# Substitutions in a nanobody designed against Pcc1

Our target is the transcription factor Pcc1 from Methanomicrobiales. The site we are looking at combines a beta strand with a neighboring helical surface, and it presents both hydrophobic and charged side chains.

Here is the target sequence: MSSETSDVHEAVFRFMPDEPRLIYAAVLPELEDIGRSSASLSLDEDGCLTLSITGEDVPALRAALNTYLRLVMIAEEMQEVILP

And here is the starting binder, a 125-residue nanobody: DVQLVESGGGLVNPGGSLRLSCAASGRTISSSAMGWFRQAPGKEREFVVAITSSGTTYDAVSLEGRFTISRDNAKNTVYLQINSLRPEDTAVYYCASADGDDLVAILFGDDPDYWGQGTLVTVSS

Here is the predicted structure of the unmutated complex.
């Protein structure tokens, strides 16, 4: 995702983990505005998650992306511990 | 060192489909995050899709799910399936690799470790 200067700085990704409802439940409570950025997460009928992040500037967007993708990765690791 | 070579580009009609390949050499990519990007004439390179070493895929919502990445670790290759082609999909398509499964480097689009030289897709109007 290249930087964009005409609007707010935004990143929107769609992804399909093995256990989308578990990832959603684990990550959603951790979403909140982080200073100069905000994030949202939604789950659709097909099991696809959409992560949307906005930031005041490119550094804020990058920091938020690192934070939330780490949360997703941790949630994926925990699904192996909780499920068969 | 590591070399990524894209292939499969060409001239296609609107509504058609095309499958691009990215063959890697010099290092196995089985533990790497891989991605596809594109650059239309006069525009900045933009993220299309990514895949982690575990197989989880990420795509740009604006592309409406028309682009699907897959990997074949035995062939050290990743693929891009493009469906329902439109004239605005005309671009040079680039493969990228990030060691250490560094998904952020791919998704943010400014820090992949390796880039291919690109393959041109032209959708006639």
């Amino acid at each position: 995702m290249s930087s964009e200067t005409s609007d707010v700085h935004e990143a929107v990704f769609r992804f399909m983990p093995d256990e989308p409802r578990l990832i959603y439940a684990a990550v959603l409570p951790e979403l909140e505005d982080i200073g100069r950025s905000s994030a949202s997460l939604s789950l659709d009928e097909d099991g696809c998650l959409t992560l949307s992040i906005t930031g005041e500037d490119v550094p804020a967007l990058r920091a938020a992306l690192n934070t939330y993708l780490r949360l997703v990765m941790i949630a994926e690791e925990m699904q192996e511990v909780i499920l068969p | 060192d590591v070399q990524l070579v894209e292939s499969g580009g060409g001239l296609v009609n609107p509504g058609g489909s095309l499958r691009l390949s990215c063959a890697a050499s010099g290092r196995t990519i089985s533990s790497s995050a891989m991605g596809w990007f594109r650059q239309a004439p006069g525009k900045e390179r933009e993220f299309v899709v990514a895949i982690t070493s575990s197989g989880t895929t990420y795509d740009a919502v604006s592309l409406e799910g028309r682009f699907t990445i897959s990997r074949d670790n035995a062939k050290n290759t990743v693929y891009l399936q493009i469906n329902s082609l439109r004239p605005e999909d005309t671009a040079v398509y680039y493969c990228a690799s990030a060691d250490g499964d560094d998904l952020v480097a791919i998704l943010f689009g400014d820090d992949p470790d390796y880039w291919g030289q690109g393959t041109l897709v032209t959708v006639s109007s």

Residues are numbered sequentially along each chain, not by an antibody scheme. Every structure and binding outcome here is computed, and nothing has been measured.

At the start, the binder's CDR2 loop meets the target's strand around Arg14, while CDR3 rests against helical residues from Val58 to Met73. We compare each mutant with the best design so far, which we call the parent sequence.

## Ser54 to Arg

With Arg in place of Ser54, the target is predicted to be engaged better than by the starting binder. This CDR2 serine has no steady target contact. Arginine reaches the target's helix, packing against Glu76 and Glu80 and forming a salt bridge with Glu80. A long, positive side chain plausibly suits this acidic patch, and we carry it forward.

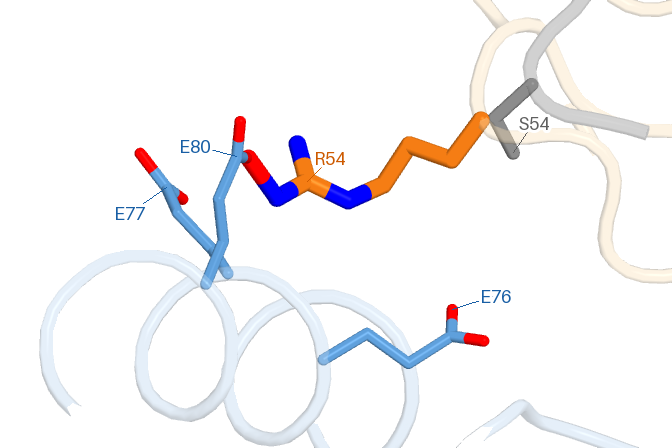
Ser54 to Arg near the target's Glu76, Glu77 and Glu80, with the old side chain gray, the new one orange and target residues blue. The close-ups each come from a single predicted structure, whose polar contacts are dashed; the text counts only contacts that most of the models share.

## Ser53 to Arg, Thr56 to Met and Tyr58 to Asp

For these three CDR2 substitutions together, the predicted result is a gain in binding over the parent sequence. Arg53, like the serine, makes no steady contact. Thr56 touches the target's Phe15 and Pro17 and hydrogen-bonds to Glu76, whereas Met56 settles among Phe13, Phe15, Leu69 and Val72. Tyr58 lies on the target's Phe15 and Leu69, whereas Asp58 touches Phe13 and hydrogen-bonds to the backbone of Met1 and Val12.

The binder shifts, and its backbone hydrogen bond with the target's Arg14 passes from Asp59 to Thr57. Methionine seems to take over the tyrosine's hydrophobic patch, although this mutant cannot apportion the credit. We keep all three.

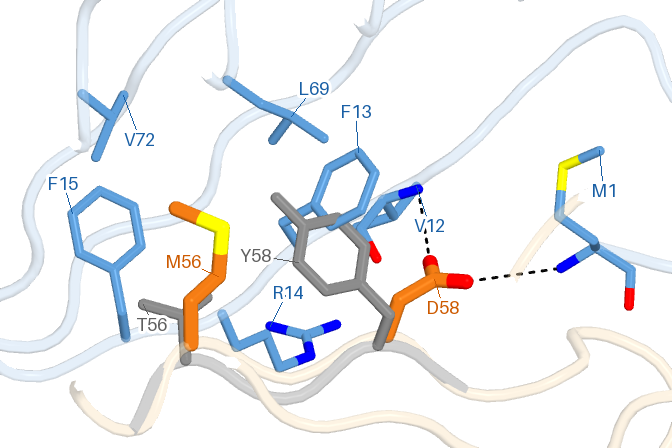
Thr56 to Met and Tyr58 to Asp, with the old binder laid onto the new pose, near target residues including Val12, Phe13, Phe15 and Leu69.

## Thr57 to Tyr

If you change Thr57 to Tyr, predicted binding goes down sharply. This CDR2 position keeps its backbone hydrogen bond with the target's Arg14, and the ring adds packing against that residue. Next door, the binder's Asp58 loses its bond to the target's Met1. The ring may disturb the local fit, but the contacts hardly explain so large a loss.

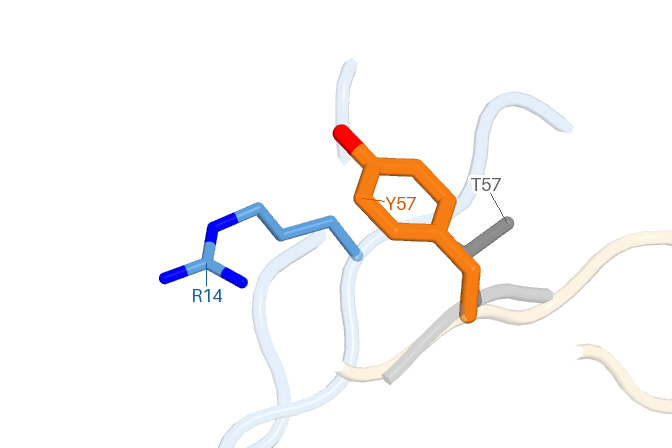
Thr57 to Tyr beside the target's Arg14.

## Asp58 to Tyr

Per the model, binding after Asp58 to Tyr moves far downward from the parent sequence. The restored tyrosine trades aspartate's hydrogen bonds to the target backbone for its old place on Phe15 and Leu69. The pose shifts, and the binder's Met56 leaves the target's Phe13 and Leu69 for Pro17 and Glu76. We can infer that tyrosine and methionine compete for the same patch. Asp58 stays.

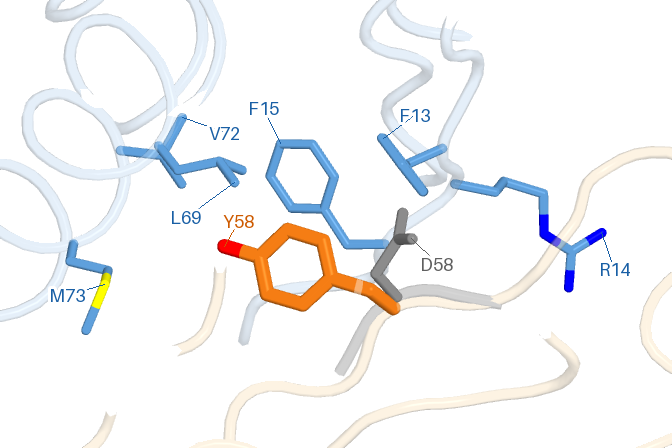
Asp58 to Tyr, with the old binder laid onto the new pose, near target residues including Phe13, Phe15 and Leu69.

## Asp110 to Ser

With Ser replacing Asp110, the modelled target is engaged far worse than by the parent sequence. This CDR3 aspartate forms a salt bridge with the target's Arg62, while the short, neutral serine finds no steady partner. The binder's Asp58 and Leu107 also lose touch with the target's Met1. The charge pair probably helps anchor CDR3.

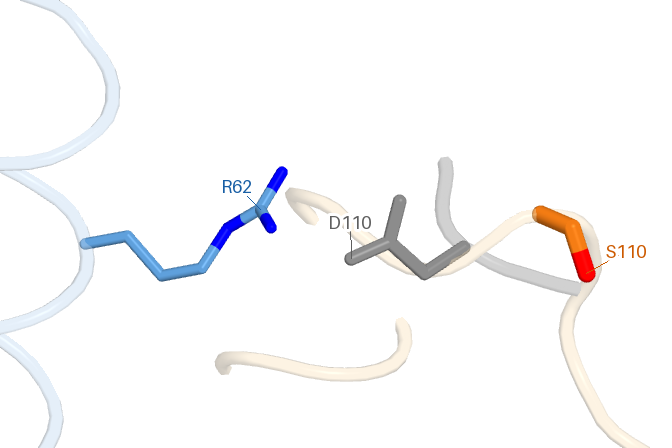
Asp110 to Ser near the target's Arg62.

## Asp59 to Tyr, Leu107 to Met and Phe108 to Lys

Here the computed result is a large loss of binding relative to the parent sequence. The mutant has no reliable placement, so we can read only the old contacts. Asp59 grazes the target's Met1, Leu107 sits against Met1 and Phe13, and Phe108 covers Val58, Arg62 and Leu65. Lysine would bring positive charge near Arg62 and hydrophobic groups, a plausible problem that we cannot separate from the other substitutions.

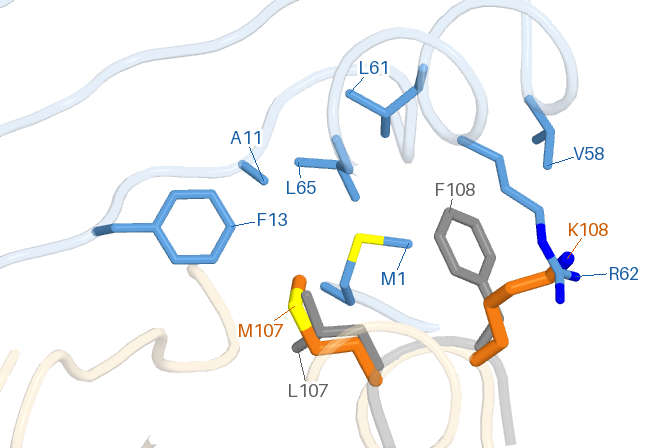
Phe108 to Lys and Leu107 to Met, laid onto the earlier design's pose, near target residues including Phe13, Val58, Arg62 and Leu65.

## Met56 to Thr

Change Met56 back to Thr, and predicted binding falls steeply. Methionine lies among the target's Phe13, Phe15, Leu69 and Val72, and with threonine the model cannot settle on a pose. Remember that the starting binder has threonine here, but with Tyr58 nearby. Alongside Asp58, this short, polar residue probably leaves the hydrophobic patch unfilled.

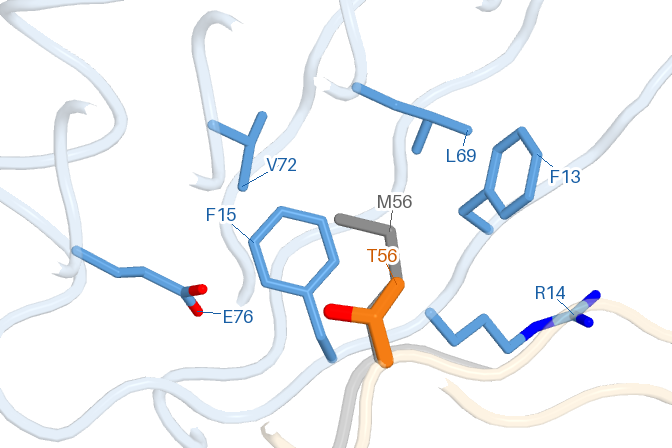
Met56 to Thr near target residues including Phe13, Phe15, Leu69 and Val72.

## Thr57 to Glu

After Thr57 to Glu, modelled binding moves neither clearly up nor down. Both residues make the backbone hydrogen bond with the target's Arg14. You might expect glutamate to add a salt bridge with that arginine, but none appears. The parent sequence keeps its threonine.

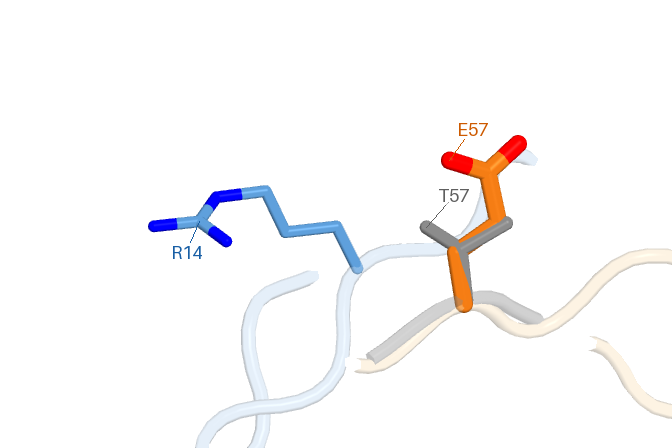
Thr57 to Glu beside the target's Arg14.

## Thr57 to Gly

With Gly at position 57, the target is expected to be engaged far worse than by the parent sequence. No trustworthy pose emerges, although glycine has the backbone atoms needed to pair with the target's Arg14. Its flexibility may loosen this segment. Taken with tyrosine and glutamate, this suggests that the side chain matters even where the backbone makes the bond.

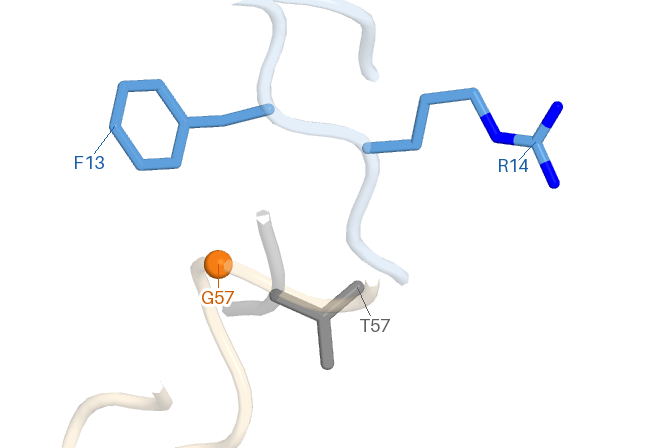
Thr57 to Gly near the target's Phe13 and Arg14.

## Asp59 to Phe, Asp101 to Phe and Phe108 to Ile

When we examine this mutant, the prediction is a large loss of binding. In the parent sequence, Asp59 only brushes the target's Met1 and Asp101, in CDR3, only brushes Met73, while Phe108 spans Val58, Arg62 and Leu65. The mutant yields no dependable pose. Isoleucine may cover the helix less well than a ring, but either new phenylalanine could also be responsible.

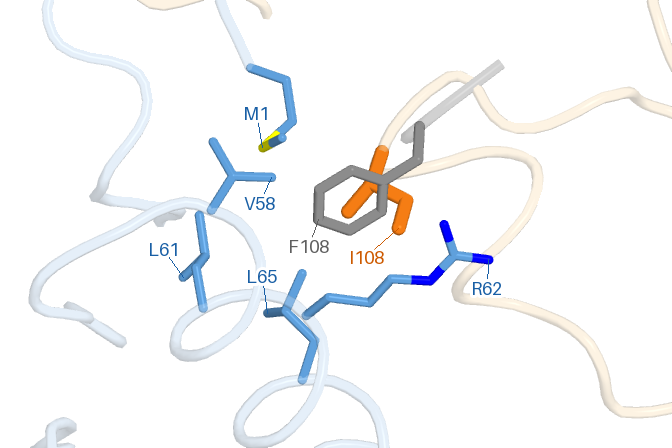
Phe108 to Ile, laid onto the earlier design's pose, near target residues including Val58, Arg62 and Leu65.

## Pro112 to Ile

If you change Pro112 to Ile, predicted binding goes up. Neither residue at this CDR3 position makes a steady target contact. Elsewhere in the loop, Leu107 picks up the target's Leu65, while Val104 lets go of Arg62 and Phe108 of Val58. Removing proline's backbone constraint may let the loop settle differently, though the contacts do not establish the cause. This mutant becomes the parent sequence.

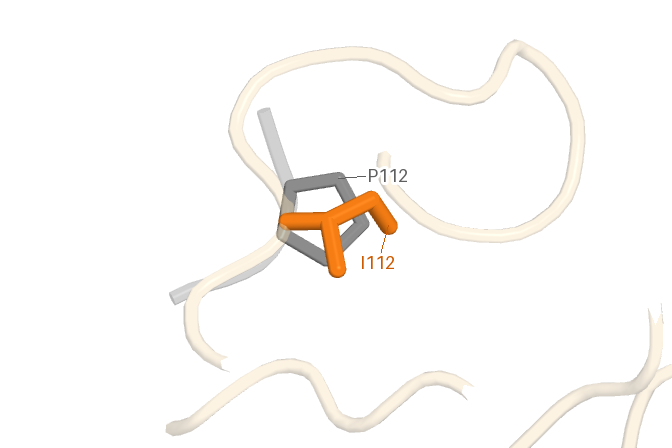
Pro112 to Ile, with no target residue close enough to be drawn.

## Gly55 to Ala

In the model, binding after Gly55 to Ala moves far downward from the new parent sequence. This CDR2 glycine just grazes the target's Arg14, while alanine presses against Phe15. The binder's Phe108 regains the target's Val58, but Met56 loses Leu69. Perhaps the loop needs glycine's small size or backbone freedom to seat the methionine.

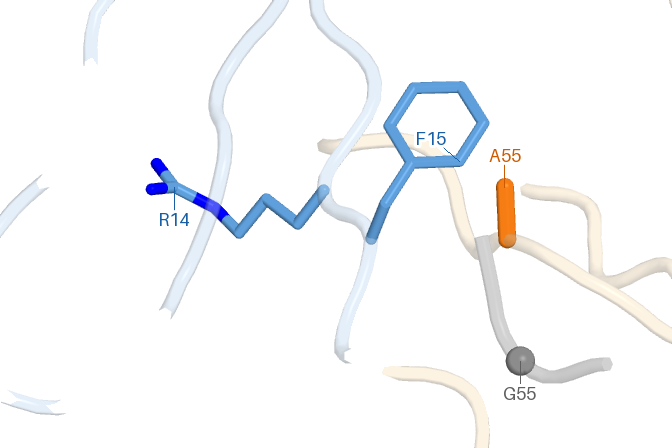
Gly55 to Ala, with the old binder laid onto the new pose, near the target's Arg14 and Phe15.

## Thr57 to Ile, Phe108 to Tyr and Asp110 to Glu

With these three in place, predicted engagement of the target is far worse than for the parent sequence. Yet Ile57 keeps the backbone bond with the target's Arg14, Tyr108 keeps Arg62 and Leu65 while adding Met1, and Glu110 keeps the salt bridge with Arg62. These contacts do not explain the loss, and we cannot assign it to one substitution.

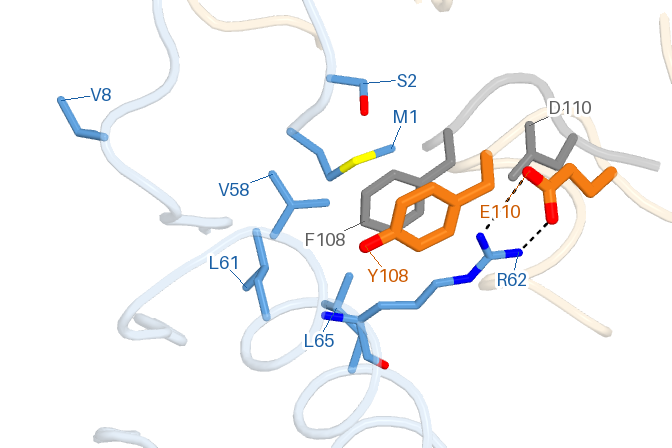
Phe108 to Tyr and Asp110 to Glu near target residues including Met1, Arg62 and Leu65.

## Arg54 to Tyr, Leu103 to Phe and Leu107 to His

For this combination, the computed result is a large loss of binding relative to the parent sequence. Tyr54 still touches the target's Glu76 but cannot form the salt bridge with Glu80. Phe103 keeps leucine's partners, Phe13 and Leu69, while His107 holds Leu65 and trades Phe13 for Ala11. The binder's Asp58 also loses its bond to the target's Val12. The missing charge and the more polar histidine are both suspects.

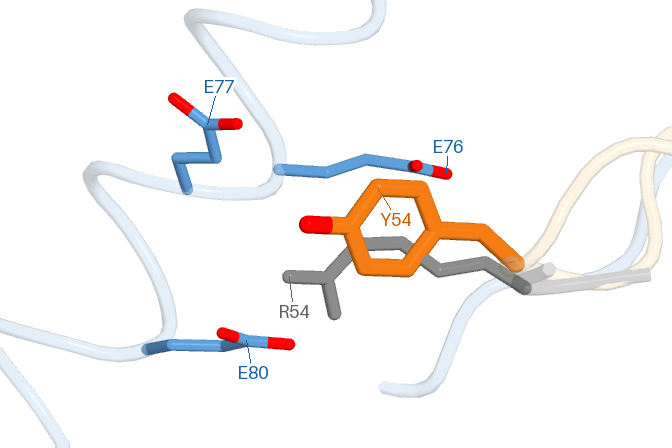
Arg54 to Tyr near the target's Glu76, Glu77 and Glu80.

## Leu103 to Pro

Change Leu103 to Pro, and predicted binding goes down. This CDR3 leucine touches the target's Phe13 and Leu69, whereas proline touches Leu69 and Met73. The binder's Phe108 gains contacts, but Met56 loses the target's Val72, Val104 loses Leu65 and Leu107 loses Phe13. A short, rigid residue seems to disturb the packing shared by the two loops.

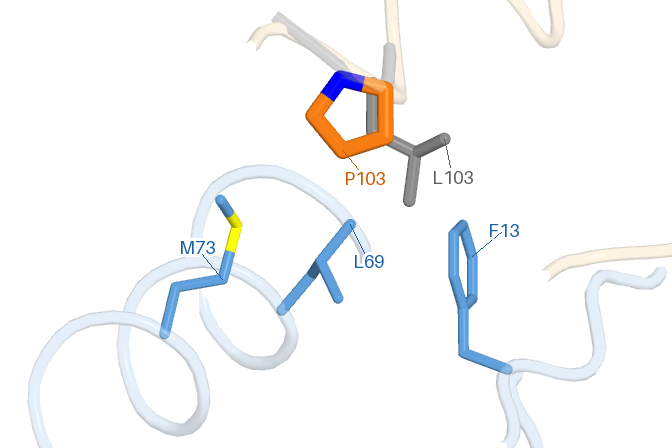
Leu103 to Pro near the target's Phe13, Leu69 and Met73.

## Asp59 to Gly

Modelled binding after Asp59 to Gly moves sharply downward. In the current parent sequence, this CDR2 aspartate forms a salt bridge with the target's Arg14. Glycine makes no steady contact, and the binder's Met56 slips off the target's Leu69. Lost charge and added flexibility could both contribute.

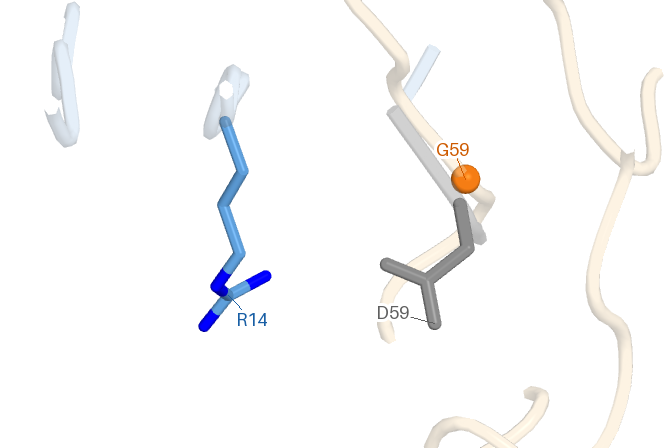
Asp59 to Gly near the target's Arg14.

## Ser31 to Thr, Arg54 to Gly and Met56 to Thr

With these substitutions, the target is predicted to be engaged far worse than by the parent sequence, and no convincing pose is found. Ser31, in CDR1, has no steady contact to lose. The other two remove the arginine that pairs with the target's Glu80 and the methionine that fills its hydrophobic patch. The outcome fits the earlier Met56 to Thr mutant, although the individual shares here are unknown.

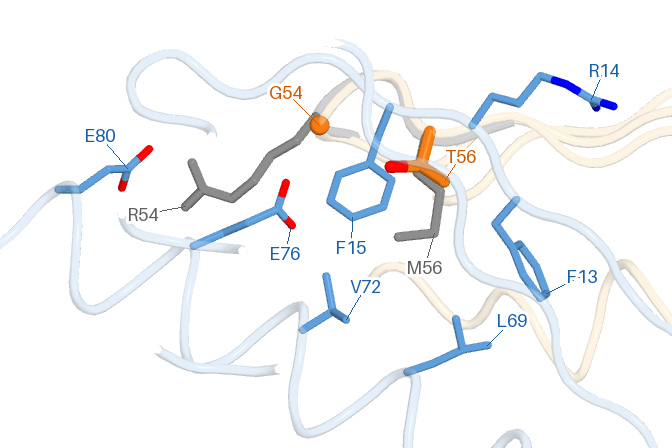
Met56 to Thr and Arg54 to Gly, laid onto the earlier design's pose, near target residues including Phe15, Leu69, Glu76 and Glu80.

## Ser32 to Asp, Met56 to Thr and Asp58 to Tyr

For this mutant, the predicted result is a loss of binding relative to the parent sequence. Position 32, in CDR1, makes no steady contact either way. The binder shifts toward its starting arrangement: Thr56 hydrogen-bonds to the target's Glu76, Tyr58 returns to Phe15 and Leu69, and the backbone bond with Arg14 passes back to Asp59.

Notice that this loss is milder than for either reversion alone. That suggests positions 56 and 58 work as a pair, although Asp32 and the changed parent sequence blur the comparison. We keep Met56 and Asp58.

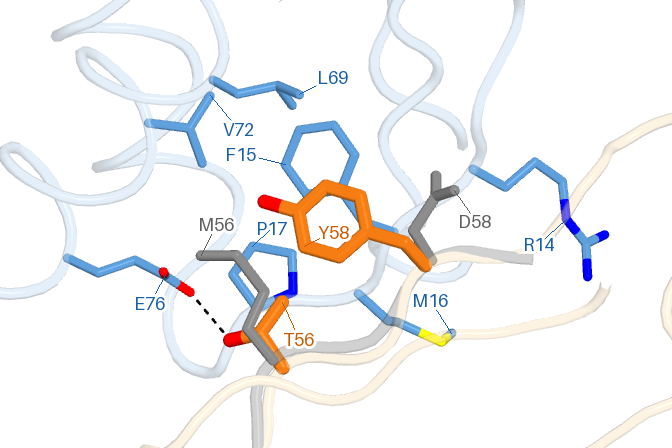
Met56 to Thr and Asp58 to Tyr, with the old binder laid onto the new pose, near target residues including Arg14, Phe15, Leu69 and Glu76.

## The final design and what Pcc1 asks of a binder

The best design overall is the Pro112 to Ile mutant, which also carries Arg53, Arg54, Met56 and Asp58. It is predicted to bind far better than the starting nanobody, with a confidently modelled interface.

Here is its sequence: DVQLVESGGGLVNPGGSLRLSCAASGRTISSSAMGWFRQAPGKEREFVVAITRRGMTDDAVSLEGRFTISRDNAKNTVYLQINSLRPEDTAVYYCASADGDDLVAILFGDDIDYWGQGTLVTVSS

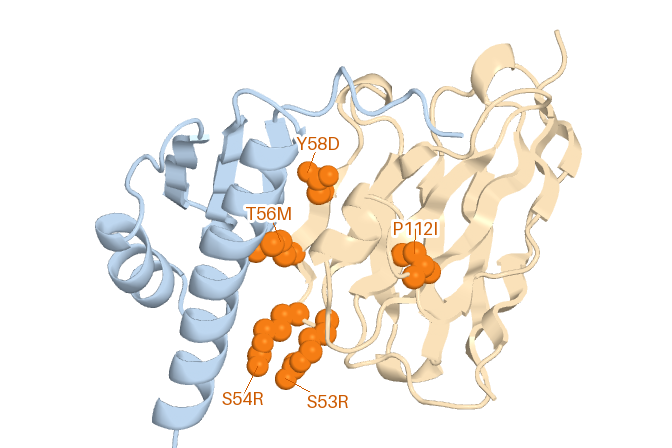
The whole final complex, with the target pale blue, the binder pale orange and the side chains that differ from the start as orange spheres.

The predictions favor a hydrophobic center shared by two loops. The binder's Met56 reaches the target's Phe13, Phe15, Leu69 and Val72, while Leu103, Val104, Leu107 and Phe108 together cover Phe13, Arg62, Leu65 and Leu69. Around that center they favor complementary charges: the binder's Arg54 facing Glu80, Asp59 facing Arg14 and Asp110 facing Arg62.

Along the strand, the models favor hydrogen bonds to the target backbone, from the binder's Asp58 to Val12 and from Thr57 to Arg14, with glutamate about as good at 57. They also prefer glycine to alanine at 55, and isoleucine to proline at 112.

They argue against removing the charge partners, putting tyrosine or glycine at 57, or placing proline at 103. They also argue against separating Met56 from Asp58: this target's hydrophobic patch appears to want one well-seated side chain from that pair, with its neighbor leaving it room.